How can a binder cover a greasy surface while accommodating the charges around it? That is the problem set by this SarA/SarZ/Rot-like helix-turn-helix transcriptional regulator from Mammaliicoccus, whose helices mix aromatic and aliphatic side chains with lysines and glutamates. All structures here are predicted, and every verdict on binding is computed from them rather than measured.

Target: MTTQSYSEAITTCSEFFDYQNKIDNIFLVIEQNYGLKKHEFFFLMKLNEVGEVHLKDAIEKGYIKQNKSARAIKRLFEKKYILKNRLKSDERAVILRFNDDYKEEFNKIMQEVLFMLKDQ

Starting 71-residue minibinder: SEEVAALLRLFEEALFADNNFDEEEAHTPEGRAGLRSYIAYLRKTIRETPSPKVRRMARRLLRRAERLLAQ

Folding the sequences together gives this model.
């Protein structure tokens, strides 16, 4: 094995551990600073991207798990990150929207995430 | 830039996978099918990306996904 090949193997293993720590650290920072669980943050990312979504569709698309959705929606609504409305024609139909009042703050969080992803 | 967008996309896909393909889900037929689709996406990214950084990230995610599928 050449010195270059050995060095490449060590570098690859080191980068793998560093990447895992960075992702874990990103989630720890987000939860510590903003009180958002990983699955809540993921749902916010998707909701910010699409603007609004019917709850049924969000579950179907994997943006949020059905068994976690009620608590996550309640927490996000109480923190004012999202708005929710029921349709007049079917009160069981829930539409979820990103609260635009927090759009600037969420964009700032995403820039922090990007910085952490690039800062290798 | 295209590299930045690709890194964010991989980050989003990794979060999707963590949310939808944990150890419990990986044992169901639906979870395994979803995990195989994710693996296909990662393999395509590795083949086609011009970025060494994106390729390295995709390879690490692929190894993790393959371990989940193998159990």
């Amino acid at each position: 094995m050449t010195t270059q090949s050995y060095s490449e193997a060590i570098t690859t293993c080191s980068e793998f551990f560093d990447y895992q720590n960075k992702i874990d650290n990103i989630f720890l920072v987000i939860e510590q600073n903003y009180g958002l669980k990983k699955h809540e943050f993921f749902f916010l990312m998707k909701l910010n991207e699409v603007g609004e979504v019917h709850l049924k569709d969000a579950i179907e698309k994997g943006y949020i798990k059905q068994n976690k959705s009620a608590r996550a929606i309640k927490r996000l609504f109480e923190k004012k990150y999202i708005l929710k409305n029921r349709l007049k024609s079917d009160e069981r139909a829930v539409i979820l929207r990103f609260n635009d009042d927090y759009k600037e703050e969420f964009n700032k969080i995403m820039q922090e995430v990007l910085f952490m992803l690039k800062d290798q | 830039s295209e590299e930045v967008a690709a890194l964010l996309r991989l980050f989003e896909e990794a979060l999707f996978a963590d949310n939808n393909f944990d150890e419990e889900e990986a044992h169901t037929p639906e979870g395994r099918a979803g995990l195989r689709s994710y693996i296909a996406y990662l393999r395509k990214t590795i083949r086609e990306t011009p970025s060494p950084k994106v390729r390295r990230m995709a390879r690490r995610l692929l190894r993790r996904a393959e371990r989940l599928l193998a159990q």

Each design mutates the working design, initially this minibinder, and is compared with it.

Binder Leu8, in helix 1, rests against target Leu114. Is leucine 8 to histidine a gain, a loss or neutral for binding? A predicted loss, with no reliable pose. Histidine is probably too polar for this hydrophobic contact.

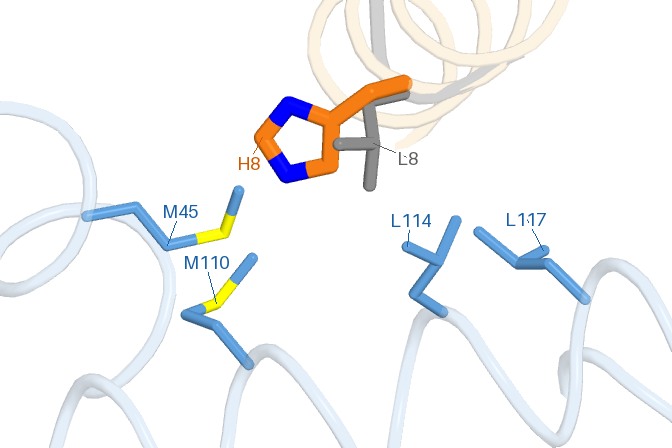
Leucine 8 to histidine is overlaid on the earlier pose near target Met110 and Leu114, with the old side chain gray, the new orange and target residues blue. The close-ups each come from a single predicted structure, whose polar contacts are dashed; some don't hold up in repeat predictions, and the text doesn't count them.

Binder Phe16 touches target Phe42 and Gly62, Asp18 pairs with target Lys38, Met57 meets target Tyr19, and Arg60 contacts target Glu15, Phe16 and Tyr19. Do phenylalanine 16 to valine, aspartate 18 to glutamine, methionine 57 to lysine and arginine 60 to asparagine leave binding unchanged? No, predicted binding goes down, and the pose is uncertain. Lost packing and lost salt bridges could both contribute.

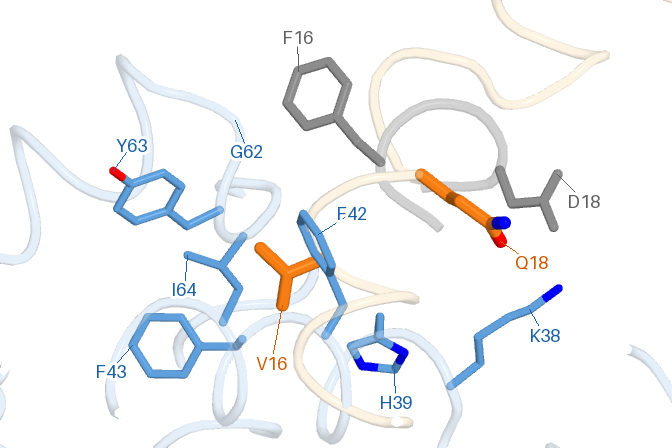
Aspartate 18 to glutamine and phenylalanine 16 to valine are overlaid on the earlier pose near target Lys38 and Phe42.

Take phenylalanine 16 to valine, leucine 61 to valine and arginine 64 to glutamate. The old residues respectively meet target Phe42 and Gly62, cover target Tyr19, and graze target Gln20. Does this hurt binding? Yes, it is predicted to. No dependable complex emerges; the valines may be too small to maintain packing.

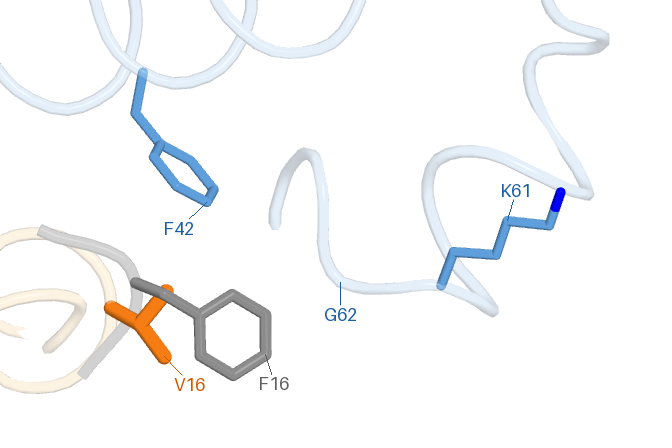
Phenylalanine 16 to valine appears beside target Phe42, Lys61 and Gly62.

Binder Asn19 touches target Phe42 and hydrogen-bonds to the target's Gly62 backbone, Arg60 pairs with target Glu15, and Asp22 and Arg67 brush target Lys65 and Phe16. What do asparagine 19 to lysine, aspartate 22 to asparagine, arginine 60 to glutamate and arginine 67 to glutamate do to the interaction? They loosen the modelled interaction, leaving placement unclear. Repulsion between binder Glu60 and target Glu15 is one possible cause.

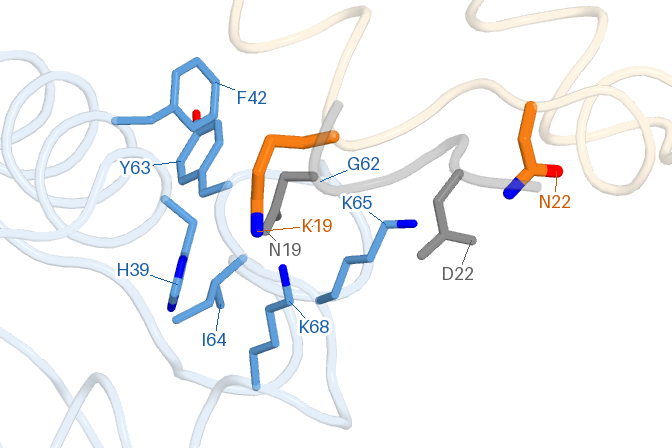
Asparagine 19 to lysine and aspartate 22 to asparagine appear near target Phe42, Gly62 and Lys65.

Does asparagine 19 to aspartate alone, at that Phe42 and Gly62 patch of the target, favour binding or disfavour it? The prediction disfavours it and offers no trustworthy pose. Aspartate's side chain cannot donate a hydrogen bond, and its charge may sit poorly against an aromatic ring.

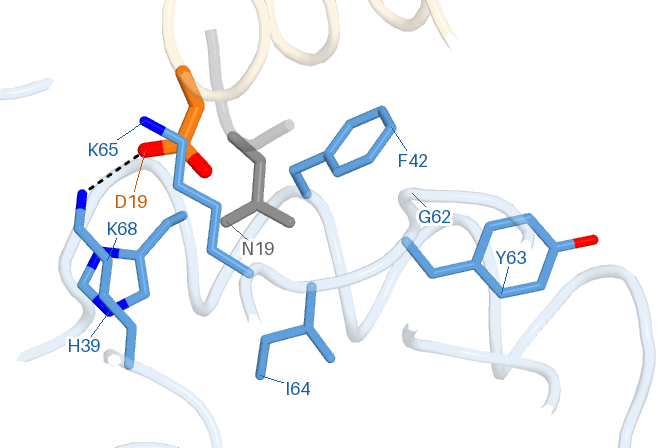
Asparagine 19 to aspartate is shown with target His39, Phe42 and Gly62.

Binder Glu12 lies against target Met45, near the like charge of target Glu49. Does glutamate 12 to valine make the association less stable? Yes, computed stability falls, without a settled pose. The contacts do not explain this, though valine is generally a poorer helix former.

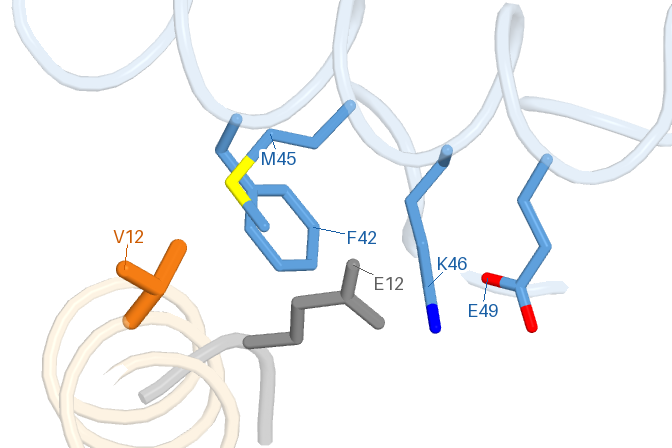
Glutamate 12 to valine is shown with target Met45, Lys46 and Glu49.

Now combine glutamate 12 to arginine, phenylalanine 16 to valine, aspartate 22 to threonine and arginine 60 to leucine. The old residues' target partners include Met45, Phe42, Lys65 (faintly) and Glu15, respectively. Gain, loss or neutral? A predicted loss, with the binder's position unresolved. Every design containing Val16 fares worse, although none isolates it.

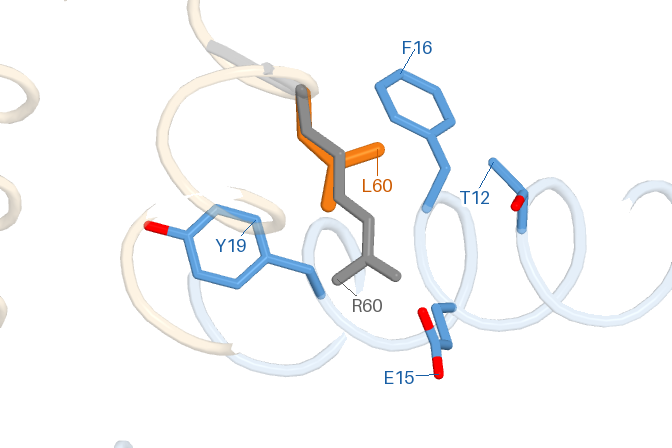
Arginine 60 to leucine is overlaid on the earlier pose near target Glu15, Phe16 and Tyr19.

Binder Val4 touches target Leu114. Does valine 4 to glutamate leave binding unchanged? No, predicted binding goes up sharply. Glu4 keeps that contact and forms a salt bridge with target Lys118, whose backbone gains a hydrogen bond from binder Lys53. Binder Arg60 lets go of target Glu15. Glutamate probably suits this edge because its methylenes pack while its carboxylate reaches the lysine. This becomes the working design.

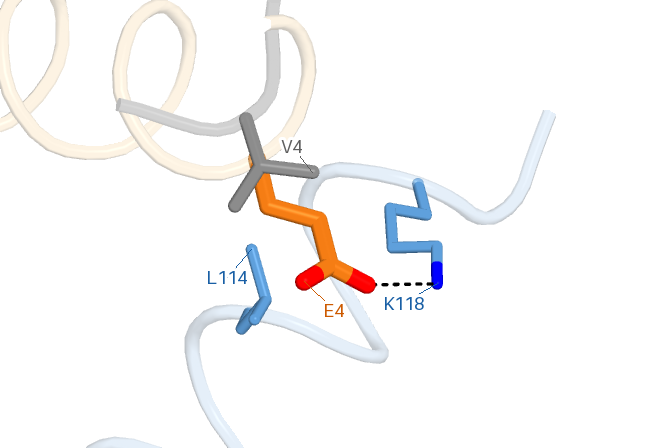
Valine 4 to glutamate appears beside target Leu114 and Lys118.

Binder Glu4 and Lys53 engage target Lys118, Phe16 meets target Phe42 and Gly62, and Arg64 now lacks a consistent partner. Do glutamate 4 to aspartate, phenylalanine 16 to tyrosine, lysine 53 to arginine and arginine 64 to lysine hurt binding? No, they are predicted to help. Asp4 retains the salt bridge, Tyr16 adds a hydrogen bond to the target's Lys61 backbone, Arg53 adds packing against target Lys118, and Lys64 reaches target Tyr19 and Gln20. Adding contacts while keeping the ring and acid plausibly helps, but no single mutation can be credited. All four carry forward.

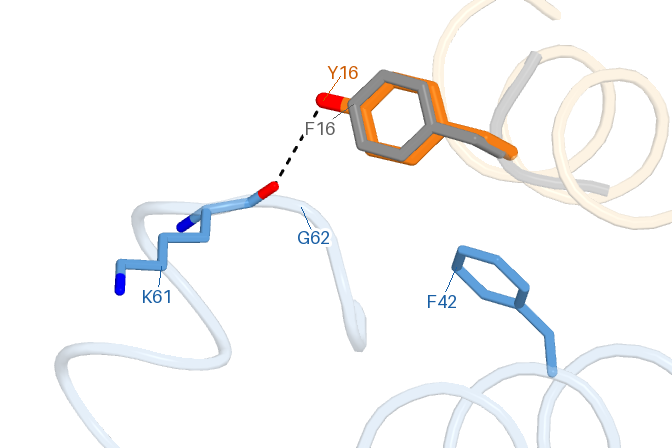
Phenylalanine 16 to tyrosine appears beside target Phe42, Lys61 and Gly62.

Binder Asn19 still contacts target Phe42 and Gly62, Arg60 leans on target Tyr19, and Leu61 skims target Ile23. What do asparagine 19 to leucine, arginine 60 to leucine and leucine 61 to glutamate do to the interaction? They tighten the modelled interaction. Leu19 covers target His39 and Phe42, Leu60 spans target Glu15, Phe16 and Tyr19, and Glu61 hydrogen-bonds to that tyrosine. Binder Leu8, Arg63 and Lys64 also pick up target Met110, Thr12 and Phe16, respectively. Better coverage of the aromatic rings may explain the joint gain. All three mutations join the working design.

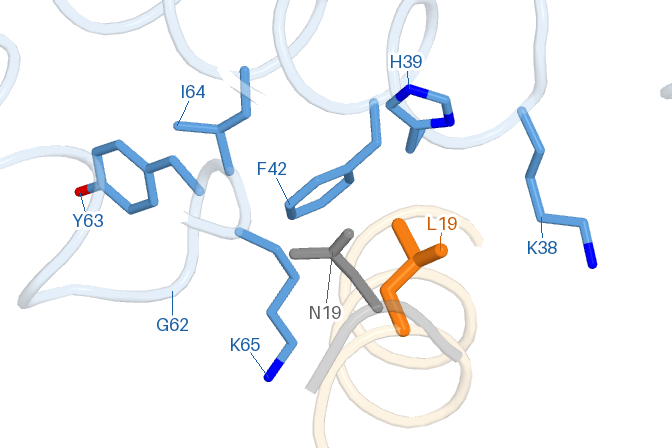
Asparagine 19 to leucine is shown with target His39, Phe42 and Gly62.

Binder Asn20 hydrogen-bonds to target Gly62, Leu60 covers target Glu15, Phe16 and Tyr19, and Glu66 has no regular partner. Do asparagine 20 to tryptophan, leucine 60 to arginine and glutamate 66 to leucine favour binding or disfavour it? They strongly disfavour it in the prediction. Trp20 keeps the hydrogen bond, but Arg60 gives up leucine's packing and approaches positive target Lys22, while binder Tyr16 loses its bond to target Lys61. Either change could contribute.

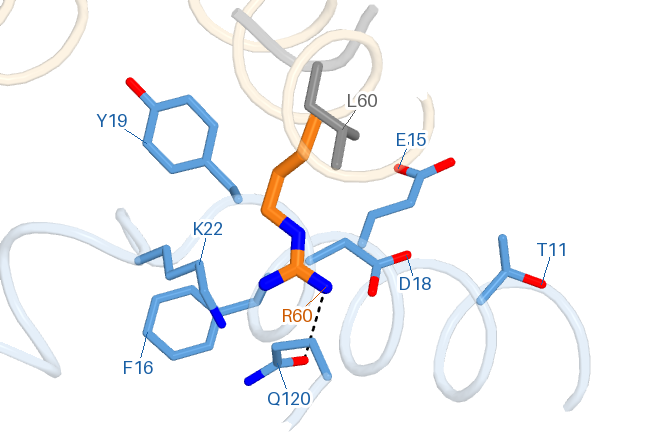
Leucine 60 to arginine appears near target Phe16, Tyr19 and Lys22.

Binder Leu15 nestles among target Phe27, Lys38 and Phe42. Does leucine 15 to aspartate make the association less stable? Yes, computed stability drops steeply, and no credible pose remains. Burying a short, charged side chain between aromatic rings probably costs more than the nearby lysine can repay.

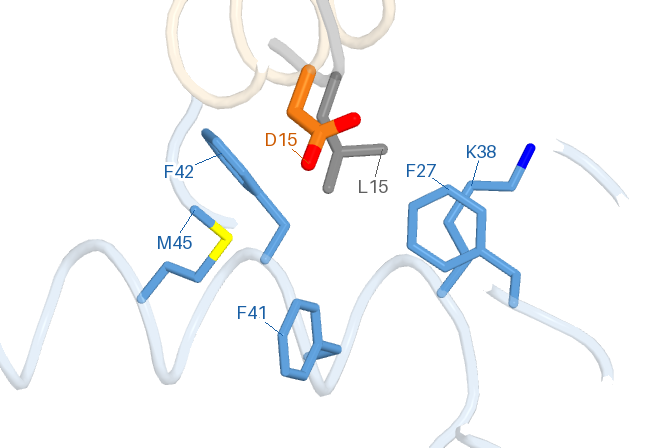
Leucine 15 to aspartate is overlaid on the earlier pose among target Phe27, Lys38 and Phe42.

Binder Leu62 makes no lasting target contact. Is leucine 62 to tyrosine a gain, a loss or neutral? Neutral for predicted binding, presumably because tyrosine also stays out of the interface. The working design keeps leucine.

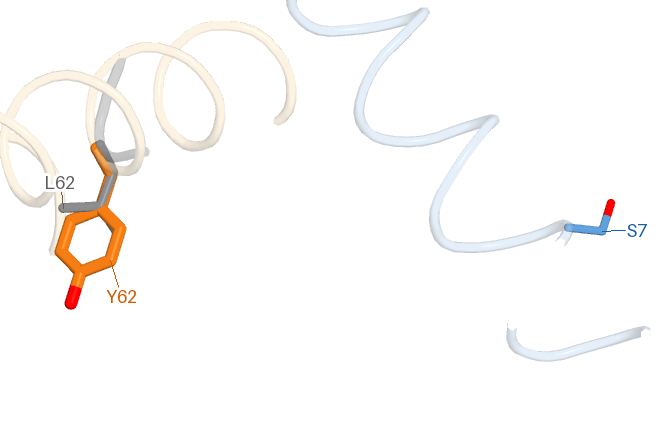
Leucine 62 to tyrosine is shown with target Ser7.

Binder Leu7 touches target Leu114 and Lys118, Glu25 pairs with target Lys65, Arg53 holds target Lys118, and Leu60 covers target Glu15, Phe16 and Tyr19. Do leucine 7 to tyrosine, glutamate 25 to arginine, arginine 53 to glycine and leucine 60 to valine leave binding unchanged? Yes, predicted binding is about the same. The bridge to target Lys65 and position 53's contacts disappear, but Tyr7 adds target Leu117, binder Glu3 pairs with target Lys118, and Val60 retains both aromatic partners. Gains may offset losses; the mutations are not kept.

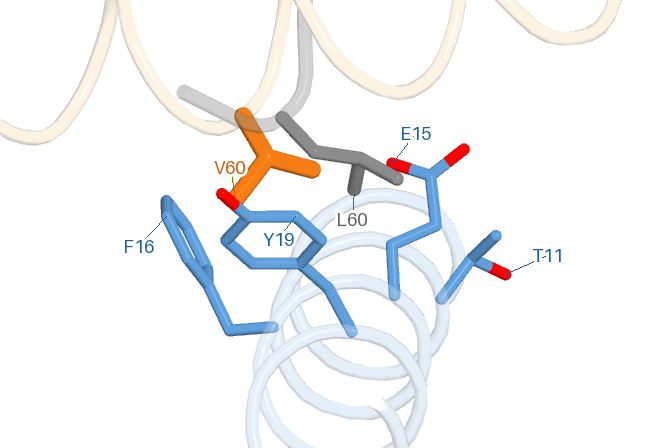
Leucine 60 to valine appears near target Glu15, Phe16 and Tyr19.

Binder Arg63 hydrogen-bonds to the target's Thr12 backbone and touches its Cys13 and Phe16. Does arginine 63 to tyrosine hurt binding? No, modelled binding is essentially unchanged. The ring lies against target Thr12 and Phe16, perhaps compensating for the missing bond. Arg63 stays.

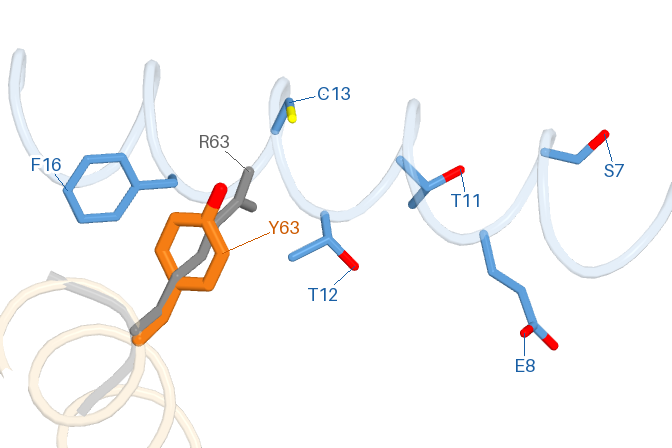
Arginine 63 to tyrosine is shown with target Thr12, Cys13 and Phe16.

Binder Arg53, Glu61 and Lys64 contact target Lys118, Tyr19 and Phe16, respectively. What do arginine 53 to lysine, glutamate 61 to proline and lysine 64 to glutamate do to the interaction? They are expected to loosen it. Lys53 preserves its contacts, but Pro61 and Glu64 both disengage. Proline may also distort helix 3.

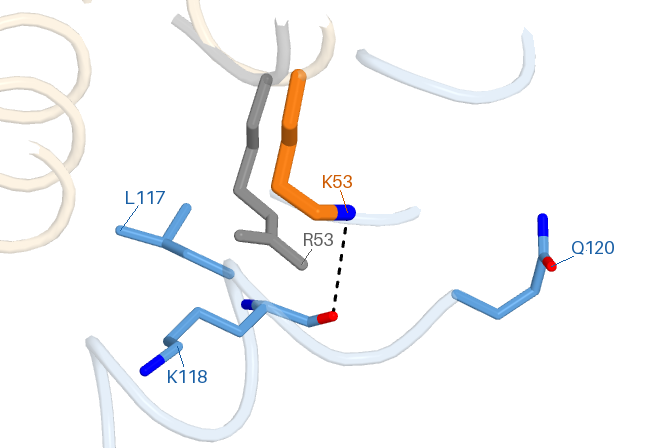
Arginine 53 to lysine appears near target Leu117, Lys118 and Gln120.

Binder Glu61 hydrogen-bonds to target Tyr19, whereas binder Arg59 and Glu66 lack stable target contacts. Do arginine 59 to tyrosine, glutamate 61 to phenylalanine and glutamate 66 to arginine favour binding or disfavour it? They disfavour predicted binding. Phe61 only grazes target Ile23, and the other two remain uninvolved, so losing the hold on target Tyr19 is a likely, though unisolated, cause.

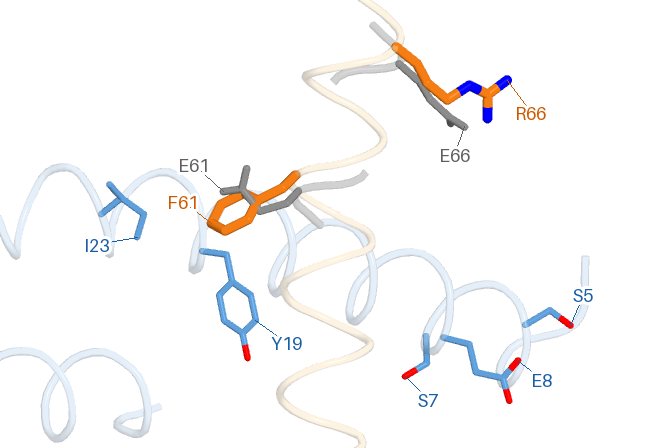
Glutamate 61 to phenylalanine and glutamate 66 to arginine are shown with target Glu8, Tyr19 and Ile23.

Binder Leu19 meets target His39 and Phe42, Asn20 bonds to target Gly62, and Leu60 spans target Glu15, Phe16 and Tyr19. Do leucine 19 to isoleucine, asparagine 20 to aspartate and leucine 60 to phenylalanine make the association less stable? Yes, computed stability declines. Ile19 and Phe60 keep the same partners, but Asp20 trades target Gly62 for a salt bridge with target Lys65, and binder Tyr16 loses its bond to target Lys61. The bridge may not repay those backbone hydrogen bonds.

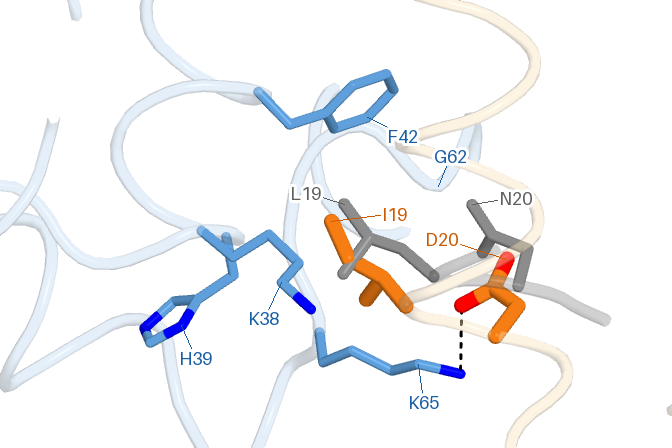
Leucine 19 to isoleucine and asparagine 20 to aspartate appear near target Phe42, Gly62 and Lys65.

The best design overall, predicted to bind far better than the start, carries Asp4, Tyr16, Leu19, Arg53, Leu60, Glu61 and Lys64: SEEDAALLRLFEEALYADLNFDEEEAHTPEGRAGLRSYIAYLRKTIRETPSPRVRRMARLELRKAERLLAQ

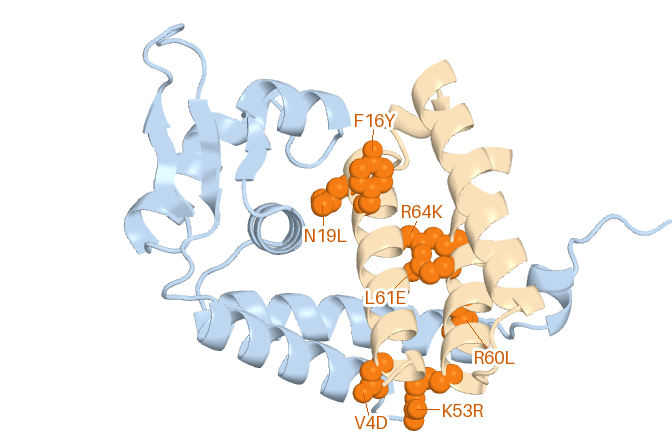
The whole final complex shows the target in pale blue, the binder in pale orange and side chains differing from the start as orange spheres.

What, then, does this target want? The predictions favour a hydrophobic stripe on binder helix 1: Leu8 against target Met110 and Leu114, Phe11 (never varied) among target Ile26, Met45 and Val113, and Leu15 between target Phe27 and Phe42. Binder Tyr16 and Leu19 extend the stripe, while Tyr16 and Asn20 hydrogen-bond to the target backbone at Lys61 and Gly62. At the rim, an acid at binder position 4 facing target Lys118 gives the clearest single gain, and binder Asp18 and Glu25 similarly meet target Lys38 and Lys65.

On helix 3, combined mutations point to an aliphatic residue at position 60 over target Phe16 and Tyr19, with glutamate at 61 bonding to that tyrosine. Binder positions 62 and 63 tolerate tyrosine. The predictions argue against histidine at binder position 8, valine at 12 and aspartate at 15 or 19, and more tentatively against valine at 16, arginine at 60, and proline or phenylalanine at 61.